Mutating a minibinder against a PadR domain

The target is the transcription regulator PadR N-terminal domain-containing protein from an Acidobacteriota bacterium.

Target sequence: MRLRIQKKFVDGSENQATLNAYGAQAMPKTEIAKPDTLGQFEQLVLTAVMTLRDGAYGVPIHSKVSEMAERPINVGSLYVTLDRLQKKGLLSSRLSDAKGEPRGRPRRFYRLETSGLRALQESVATSKRISKIFDSSRKLAKRKPRRAK

Starting minibinder: EEEEDDDDEDYDEDDRTMVKAYKKFEKLLKERYADEGISLEDLLDFTDRFREIMSKKYEPKDYYDYVEDVYNKL

Predicted starting complex, target first:
């Protein structure tokens, strides 16, 4: 009984003092596990999986990530990152049927989850803002060379 | 040197140990096939087999210590 007091209508301390005293109760929406911030490599991997749709397994994922990064990608780093993204709930995976596979064994296919798409969209939105500012600054410098005088 | 440029900052020690284990495995495999070479598709296939065995038998913190044992079974 004394736990649920009671504070509702009376506590008078509608300020943040209640937050500090109760701490945890004033920030209920922050107990969510991870922020949606993606590392650069995670962004590349999620983008590759999204682009490949139903064909997202190790080989084409590695190729797509390597193309986007324009550098060699360590195979181990790719697999660790795929596992981490799945643990975060941003990807899911399934094993294929071995009968249809050219090597006679199952391959692990990845799929972008709704949370993964949302996280990627936030990262893309930030990149778009940076690109617009960058492009505008370059165009202004090119259009108005004050050197005429 | 391990600059970790292609990683993000939230990798933990287990993640780093697994990456090192994968790198050791890849090196052994490439050395074995140095004369004939190894295609990317074959490299990824061997690495996926390696991952399946490691995940069934070992914890991430132990991956590096058992790379050669699993490699010799492939």
């Amino acid at each position: 009984m004394r736990l649920r007091i009671q504070k509702k209508f009376v506590d008078g301390s509608e300020n943040q003092a209640t937050l500090n005293a109760y701490g945890a109760q004033a920030m209920p929406k922050t107990e969510i596990a991870k922020p949606d911030t993606l590392g650069q490599f995670e962004q590349l991997v999620l983008t590759a999986v999204m682009t490949l749709r139903d064909g997202a397994y190790g080989v084409p994922i590695h190729s797509k990530v390597s193309e986007m990064a324009e550098r060699p990608i360590n195979v181990g780093s790719l697999y660790v990152t795929l596992d981490r993204l799945q643990k975060k709930g941003l990807l899911s995976s399934r094993l294929s049927d071995a009968k249809g596979e050219p090597r006679g064994r199952p391959r692990r296919f990845y799929r972008l989850e709704t949370s993964g798409l949302r996280a990627l969209q936030e990262s893309v939105a930030t990149s778009k803002r940076i690109s617009k500012i960058f492009d505008s600054s370059r165009k202004l410098a090119k259009r108005k060379p004050r050197r005429a005088k | 040197e391990e600059e970790e440029d292609d990683d993000d900052e939230d990798y933990d020690e287990d993640d780093r140990t697994m990456v090192k284990a994968y790198k050791k495995f890849e090196k052994l495999l490439k050395e074995r096939y140095a004369d004939e070479g190894i295609s990317l598709e074959d490299l990824l296939d061997f690495t996926d087999r390696f991952r399946e065995i490691m995940s069934k038998k070992y914890e991430p913190k132990d991956y590096y210590d058992y790379v050669e044992d699993v490699y010799n079974k492939l």

The structures and outcomes below are all computed predictions, and none has been checked by experiment.

Problem: How does the starting binder respond to D12→P in its N-terminal loop and E26→D in helix 1?

Solution: The variant comes out behind in the prediction. Both original residues only graze the target, so their own contacts explain little. The binder moves, however, and its D10 loses salt bridges to target R84 and K88, perhaps because proline restricts the loop. The starting binder remains the best design so far, the base and benchmark for each variant until one beats it.

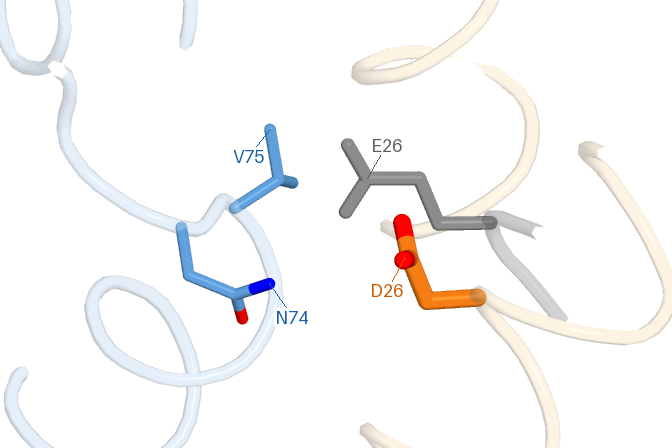
E26→D near target N74 and V75, with the old side chain in gray, the new one in orange and target residues in blue. Dashes in these pictures mark polar contacts in a single prediction; the text goes by what most predictions agree on, which may be fewer bonds.

Problem: What happens with K23→R and E26→L in helix 1, plus L40→W and E41→R in helix 2?

Solution: These mutations are predicted to destabilize the complex greatly. L26 and W40 reach target V75, but the old contacts with target N74, H62 and V59 disappear. Position 41 trades a salt bridge with target R103 for a positive charge beside it, and binder D45 loses R103 too. Repulsion plausibly contributes.

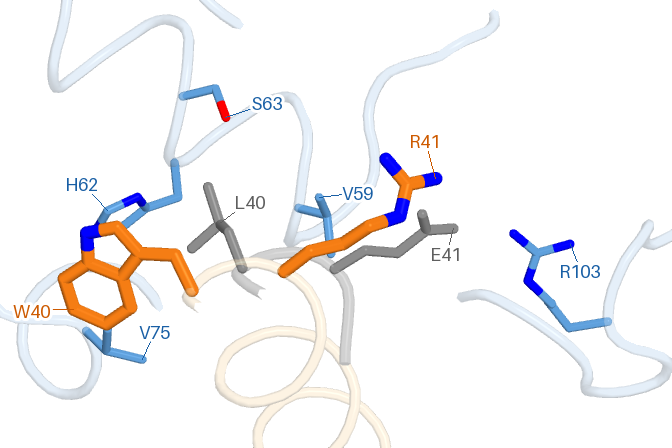
E41→R and L40→W with target V59, H62, V75 and R103.

Problem: What about Y11→W in the loop, with D42→Q, D45→E and R51→G in helix 2?

Solution: The set is predicted to be damaging. W11 still covers target V80 and R84 but lacks the hydrogen bond to T81. As the binder shifts, positions 42 and 45 lose their salt bridges to target R103 and R105, and glycine leaves target Y79 less covered. Glutamate keeps the charge of D45 without keeping its contacts.

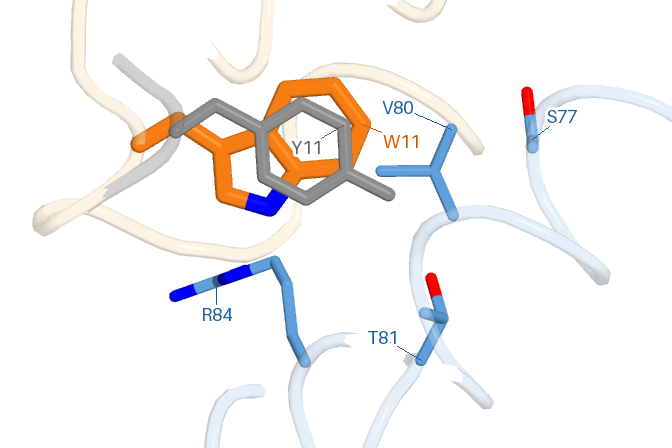
Y11→W among target S77, V80, T81 and R84.

Problem: How do L40→I and L44→G, a turn apart in helix 2, fare?

Solution: The prediction puts this variant behind. L44 nestles among target G58, V59, H62, V75 and Y79, whereas glycine, with no side chain, only brushes V59 and Y79. I40 also gives up target H62. Binder R51 gains a hydrogen bond to target Y110, apparently too little to offset the lost packing.

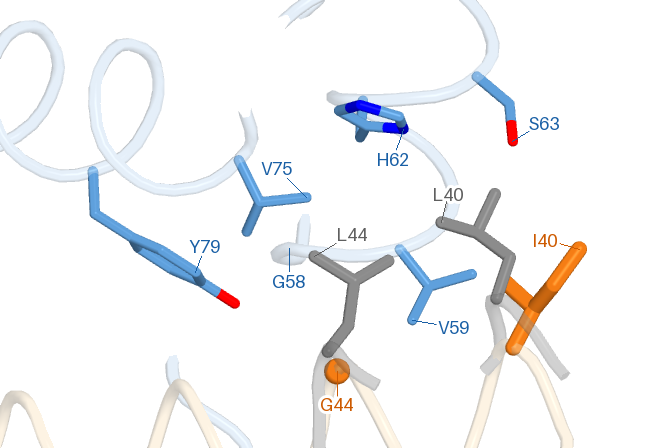
L44→G and L40→I with target G58, V59, H62, V75 and Y79.

Problem: What follows from D6→N in the loop and Y22→W in helix 1?

Solution: The variant falls far behind in the prediction. Position 6 makes only faint contacts before and after. Y22 lies against target G76, Y79 and V80, while tryptophan misses V80. The binder moves, and its D10 loses salt bridges to target R84 and K88. The larger ring may fit this surface poorly.

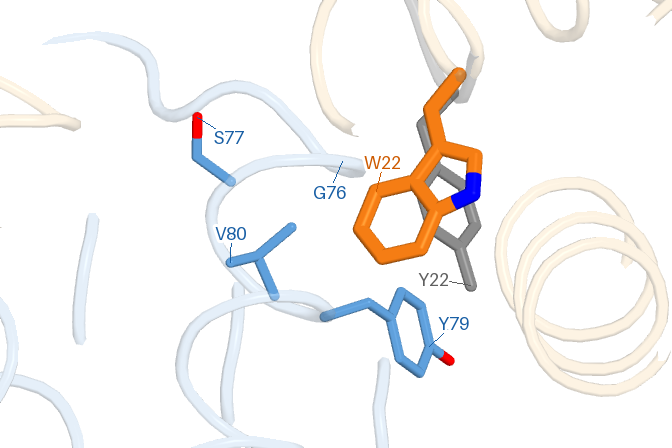
Y22→W against target G76, Y79 and V80.

Problem: Where do V19→Y and E26→F in helix 1, with L40→Y and D48→W in helix 2, leave the design?

Solution: They are predicted to be severely damaging, and the binder cannot be placed reliably. Originally V19 meets target V80, L40 meets H62 and D48 pairs with R105. So many large rings could crowd the interface, but there are no dependable new contacts to confirm that.

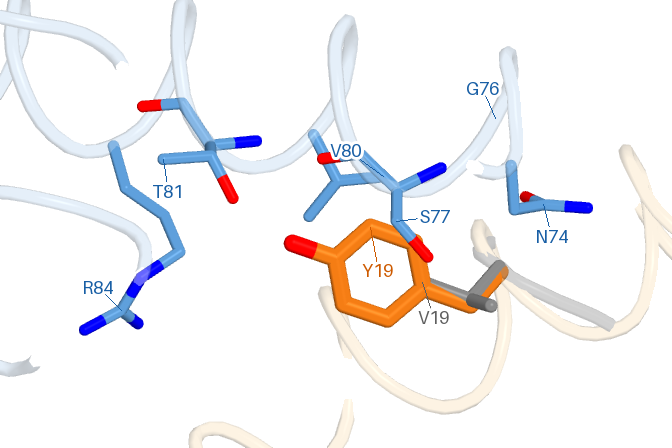
V19→Y near target G76, S77 and V80, with the variant laid onto the earlier design's pose.

Problem: What is the effect of Y22→E and E26→D, both in helix 1?

Solution: The pair is predicted to destabilize the complex sharply, leaving its arrangement uncertain. Position 26 is peripheral, so suspicion falls mainly on position 22, where a charged side chain replaces the ring covering target G76, Y79 and V80. Burying a carboxylate against such a surface is generally costly.

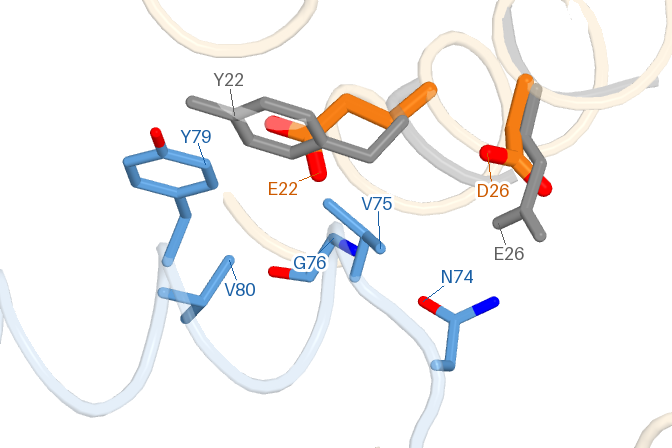
Y22→E and E26→D with target N74, V75, G76, Y79 and V80.

Problem: How does the binder take Y22→Q in helix 1 alongside L40→W, L44→Q and R51→W in helix 2?

Solution: It comes out far behind in the prediction, with no trustworthy placement. Y22, L44 and R51 all rest against target Y79 in the starting design, and L40 against H62. Polar glutamines probably replace the ring and the leucine poorly, although the tryptophans may share the blame.

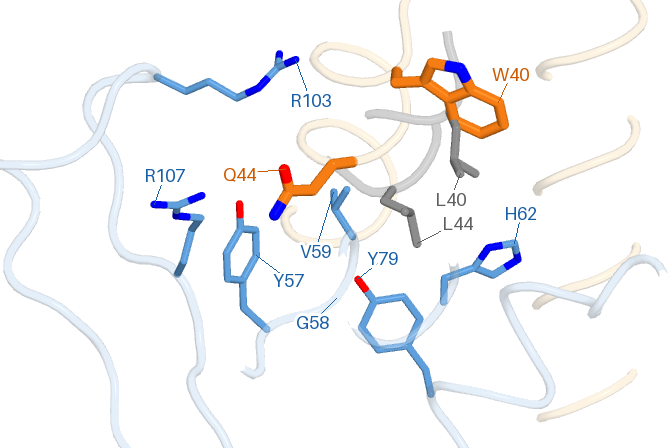
L44→Q and L40→W near target V59, H62 and Y79, with the variant laid onto the earlier design's pose.

Problem: What do R49→S and E52→K in helix 2 do?

Solution: Together they are predicted to destabilize the complex. Serine removes a positive charge near target R105, but also the contact with it. K52 faces target R108 with a like charge where glutamate made a salt bridge. Binder E41 and D48 find new arginine partners while D10 loses its salt bridges, so the cost may be spread across the interface.

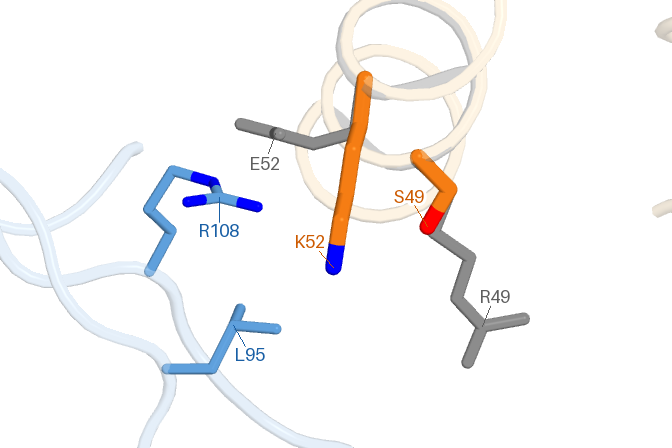
E52→K and R49→S with target L95 and R108, the old binder laid onto the new pose.

Problem: What comes of K23→F in helix 1 with E41→I, D42→N and D48→E in helix 2?

Solution: The combination is predicted to be tolerated, finishing about level, and is not kept. The salt bridges from these positions to target R103 and R105 vanish, and F23 only skims target N74 and S77. In the shifted complex, E48 lies against target Y79 and hydrogen bonds to the backbone of R108. Those salt bridges therefore seem replaceable.

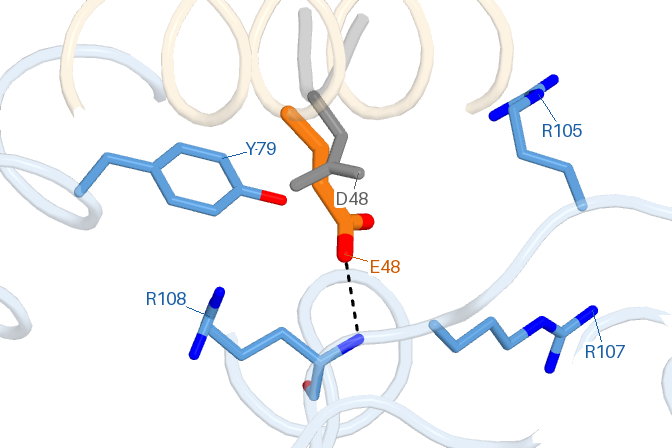
D48→E among target Y79, R105, R107 and R108.

Problem: How do L44→R and R49→K in helix 2 compare?

Solution: They are predicted to be highly damaging, and no reliable complex emerges. Lysine preserves the charge that R49 holds near target R105. The likelier cause is arginine at 44, which would bring a long, charged side chain to the largely nonpolar site around target V59, V75 and Y79.

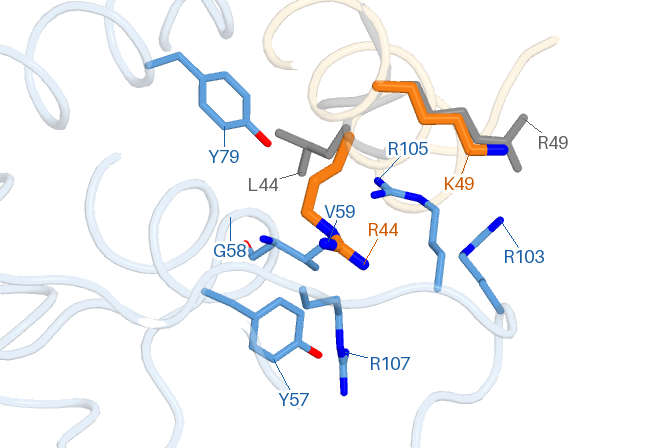
L44→R and R49→K near target V59, Y79 and R105, with the variant laid onto the earlier design's pose.

Problem: And L43→W with its helix 2 neighbour L44→D?

Solution: This variant trails by a wide margin in the prediction. W43 loses leucine's contact with target V75. D44 touches target V59 and hydrogen bonds to Y79, but leaves G58, H62 and V75. The binder repositions, and new polar contacts from its E41 do not appear to make up for the hydrophobic ones lost.

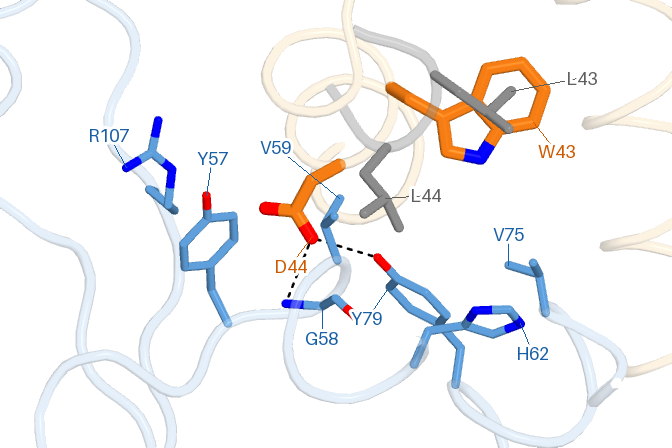
L44→D and L43→W with target V59, H62, V75 and Y79.

Problem: What results from D10→S in the loop and D45→L in helix 2?

Solution: The pair is predicted to be damaging. S10 keeps a backbone hydrogen bond to target R84 and escapes the like charge of target E42, but loses salt bridges to R84 and K88. L45 cannot pair with target R103 and R105 as aspartate does. A nonpolar side chain probably suits those arginines poorly, though neither mutation is tested alone.

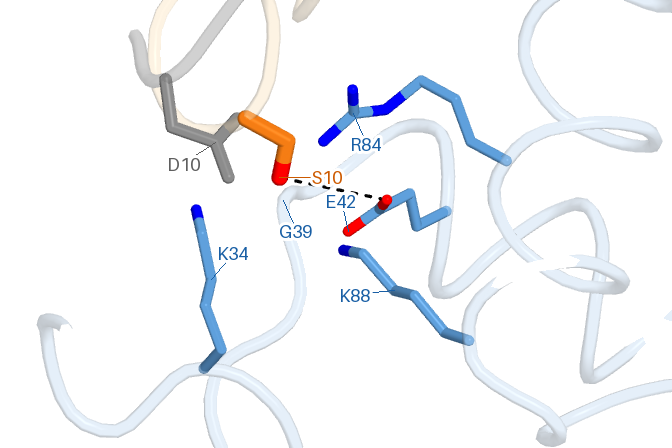
D10→S near target E42, R84 and K88, with the old binder laid onto the new pose.

Problem: How does the design fare with Y11→F in the loop and D48→Q in helix 2?

Solution: The variant is predicted to stabilize the complex and becomes the best design so far, so both mutations carry forward. F11 keeps the ring against target V80 and R84 while dropping the hydrogen bond to T81. Q48 exchanges the salt bridge with target R105 for contact with Y79. Nonpolar contact may be worth more here than those exposed polar bonds, but the credit cannot be divided.

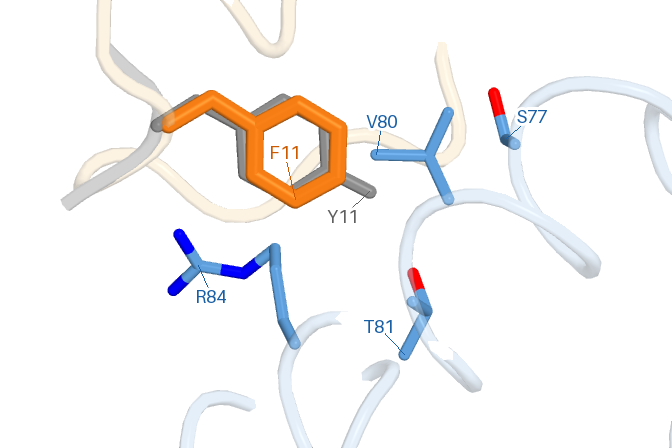
Y11→F among target S77, V80, T81 and R84.

Problem: On this background, what do D6→P and D10→G in the loop, with D15→E and Y22→F in helix 1, produce?

Solution: They are predicted to be advantageous, and all four enter the best design so far. D6 had come to touch target F41 and pair with R71. Proline does neither, but binder D7 takes over the salt bridge and D8 hydrogen bonds to target S77. G10 loses the salt bridges to target R84 and K88, yet bonds to R84 through the backbone and avoids repulsion from target E42. E15 retains its contacts with target V80 and R84, and F22 covers G76 and V80, though no longer Y79. A better-seated loop is one possible explanation.

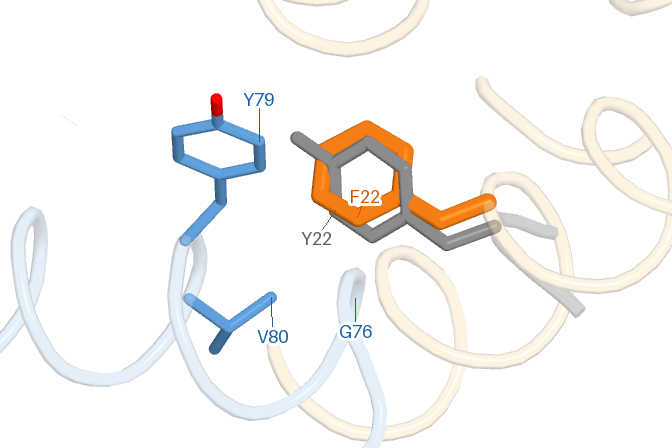
Y22→F against target G76, Y79 and V80.

Problem: What happens when F11→I in the loop joins T47→F, R51→V and E52→V in helix 2?

Solution: The variant lands far behind in the prediction, without a credible placement. It removes the ring over target V80 and R84, the hydrogen bond from R51 to target Y110, and the salt bridge from E52 to target R108. Phenylalanine may also be too bulky where T47 meets target V75 and Y79.

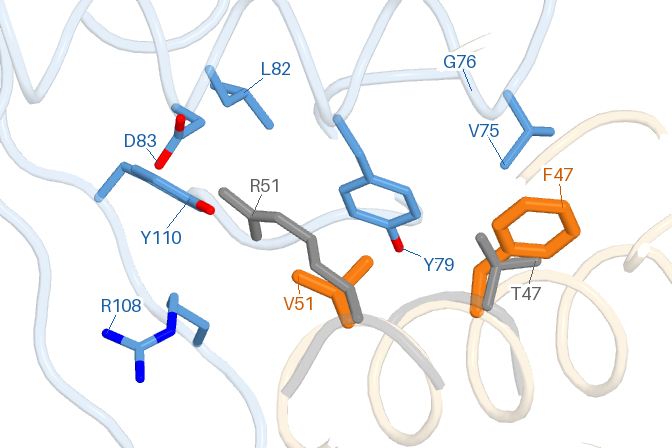
R51→V and T47→F near target V75, Y79, R108 and Y110, with the variant laid onto the earlier design's pose.

Problem: What about E15→D in helix 1 with L43→E, R51→Y and E52→Y in helix 2?

Solution: These are predicted to destabilize the complex strongly. D15 keeps the same contacts, pointing to helix 2 as the likelier cause. Charged E43 hardly reaches target V75. Y51 leaves target Y79 and Y110 for V80 and D83, hydrogen bonding to the latter, and Y52 forfeits the salt bridge with target R108.

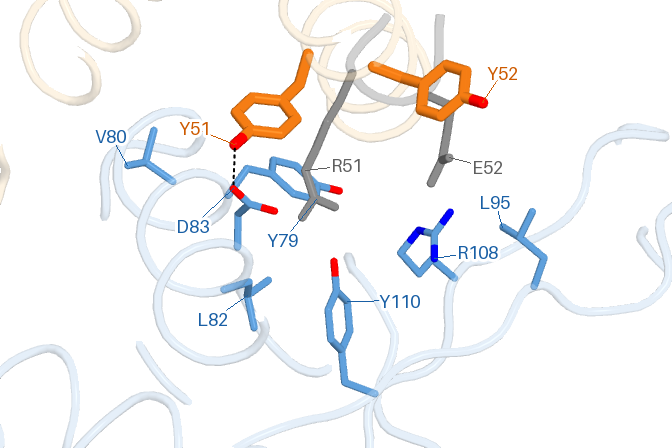
R51→Y and E52→Y with target Y79, V80, D83, R108 and Y110.

Problem: How do L44→I and T47→S in helix 2 turn out?

Solution: They are predicted to be tolerated, with no clear gain, and are not kept. I44 preserves leucine's contacts with target V59, H62, V75 and Y79 and adds G58, consistent with a site that accepts either branched hydrophobic residue. S47 still meets target Y79, but both it and binder L43 lose V75.

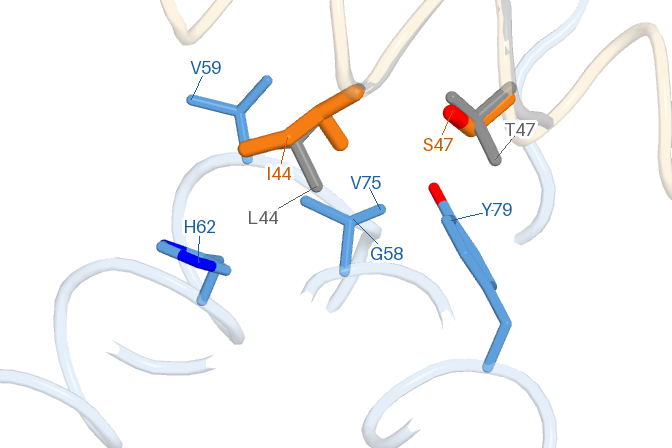
L44→I and T47→S with target G58, V59, H62, V75 and Y79.

The best design overall carries D6→P, D10→G, Y11→F, D15→E, Y22→F and D48→Q. It comes out far ahead of the starting binder in the prediction, with a confidently modelled interface.

Final sequence: EEEEDPDDEGFDEDERTMVKAFKKFEKLLKERYADEGISLEDLLDFTQRFREIMSKKYEPKDYYDYVEDVYNKL

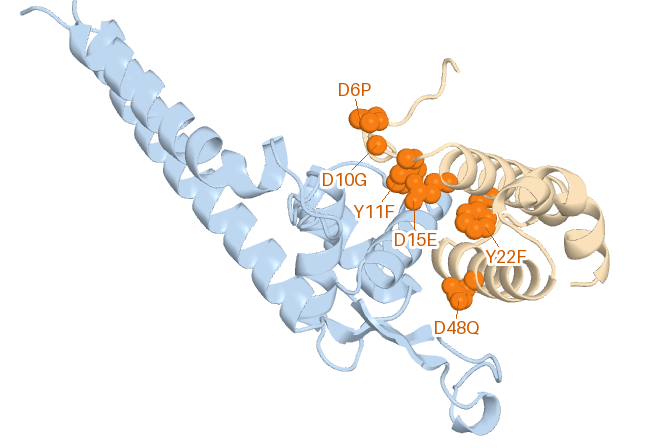
The whole final complex, with the target in pale blue, the binder in pale orange and side chains that differ from the start as orange spheres.

The predictions favor a binder that covers the target's V59, H62, V75, G76, Y79 and V80 with well-fitting, mostly nonpolar side chains. Binder position 44 is central and suits leucine or isoleucine, supported by L40, L43 and a small residue at 47. Positions 11 and 22 suit phenylalanine, joining M18 and V19 around target V80, while Q48 and R51 lie against target Y79.

Around this core, they favor acidic residues facing the target's arginines: binder D7 with R71, E15 with R84, D45 with R105 and E52 with R108. Not every salt bridge is needed, since the best design does without those from positions 10 and 48.

Because mutations came in groups, the warnings are inferences. The predictions argue against glycine, polar or charged residues at 44, tryptophan or nonaromatic polar residues at 22, large rings at 40, positive charges at 41 or 52, and replacing D45 or R51.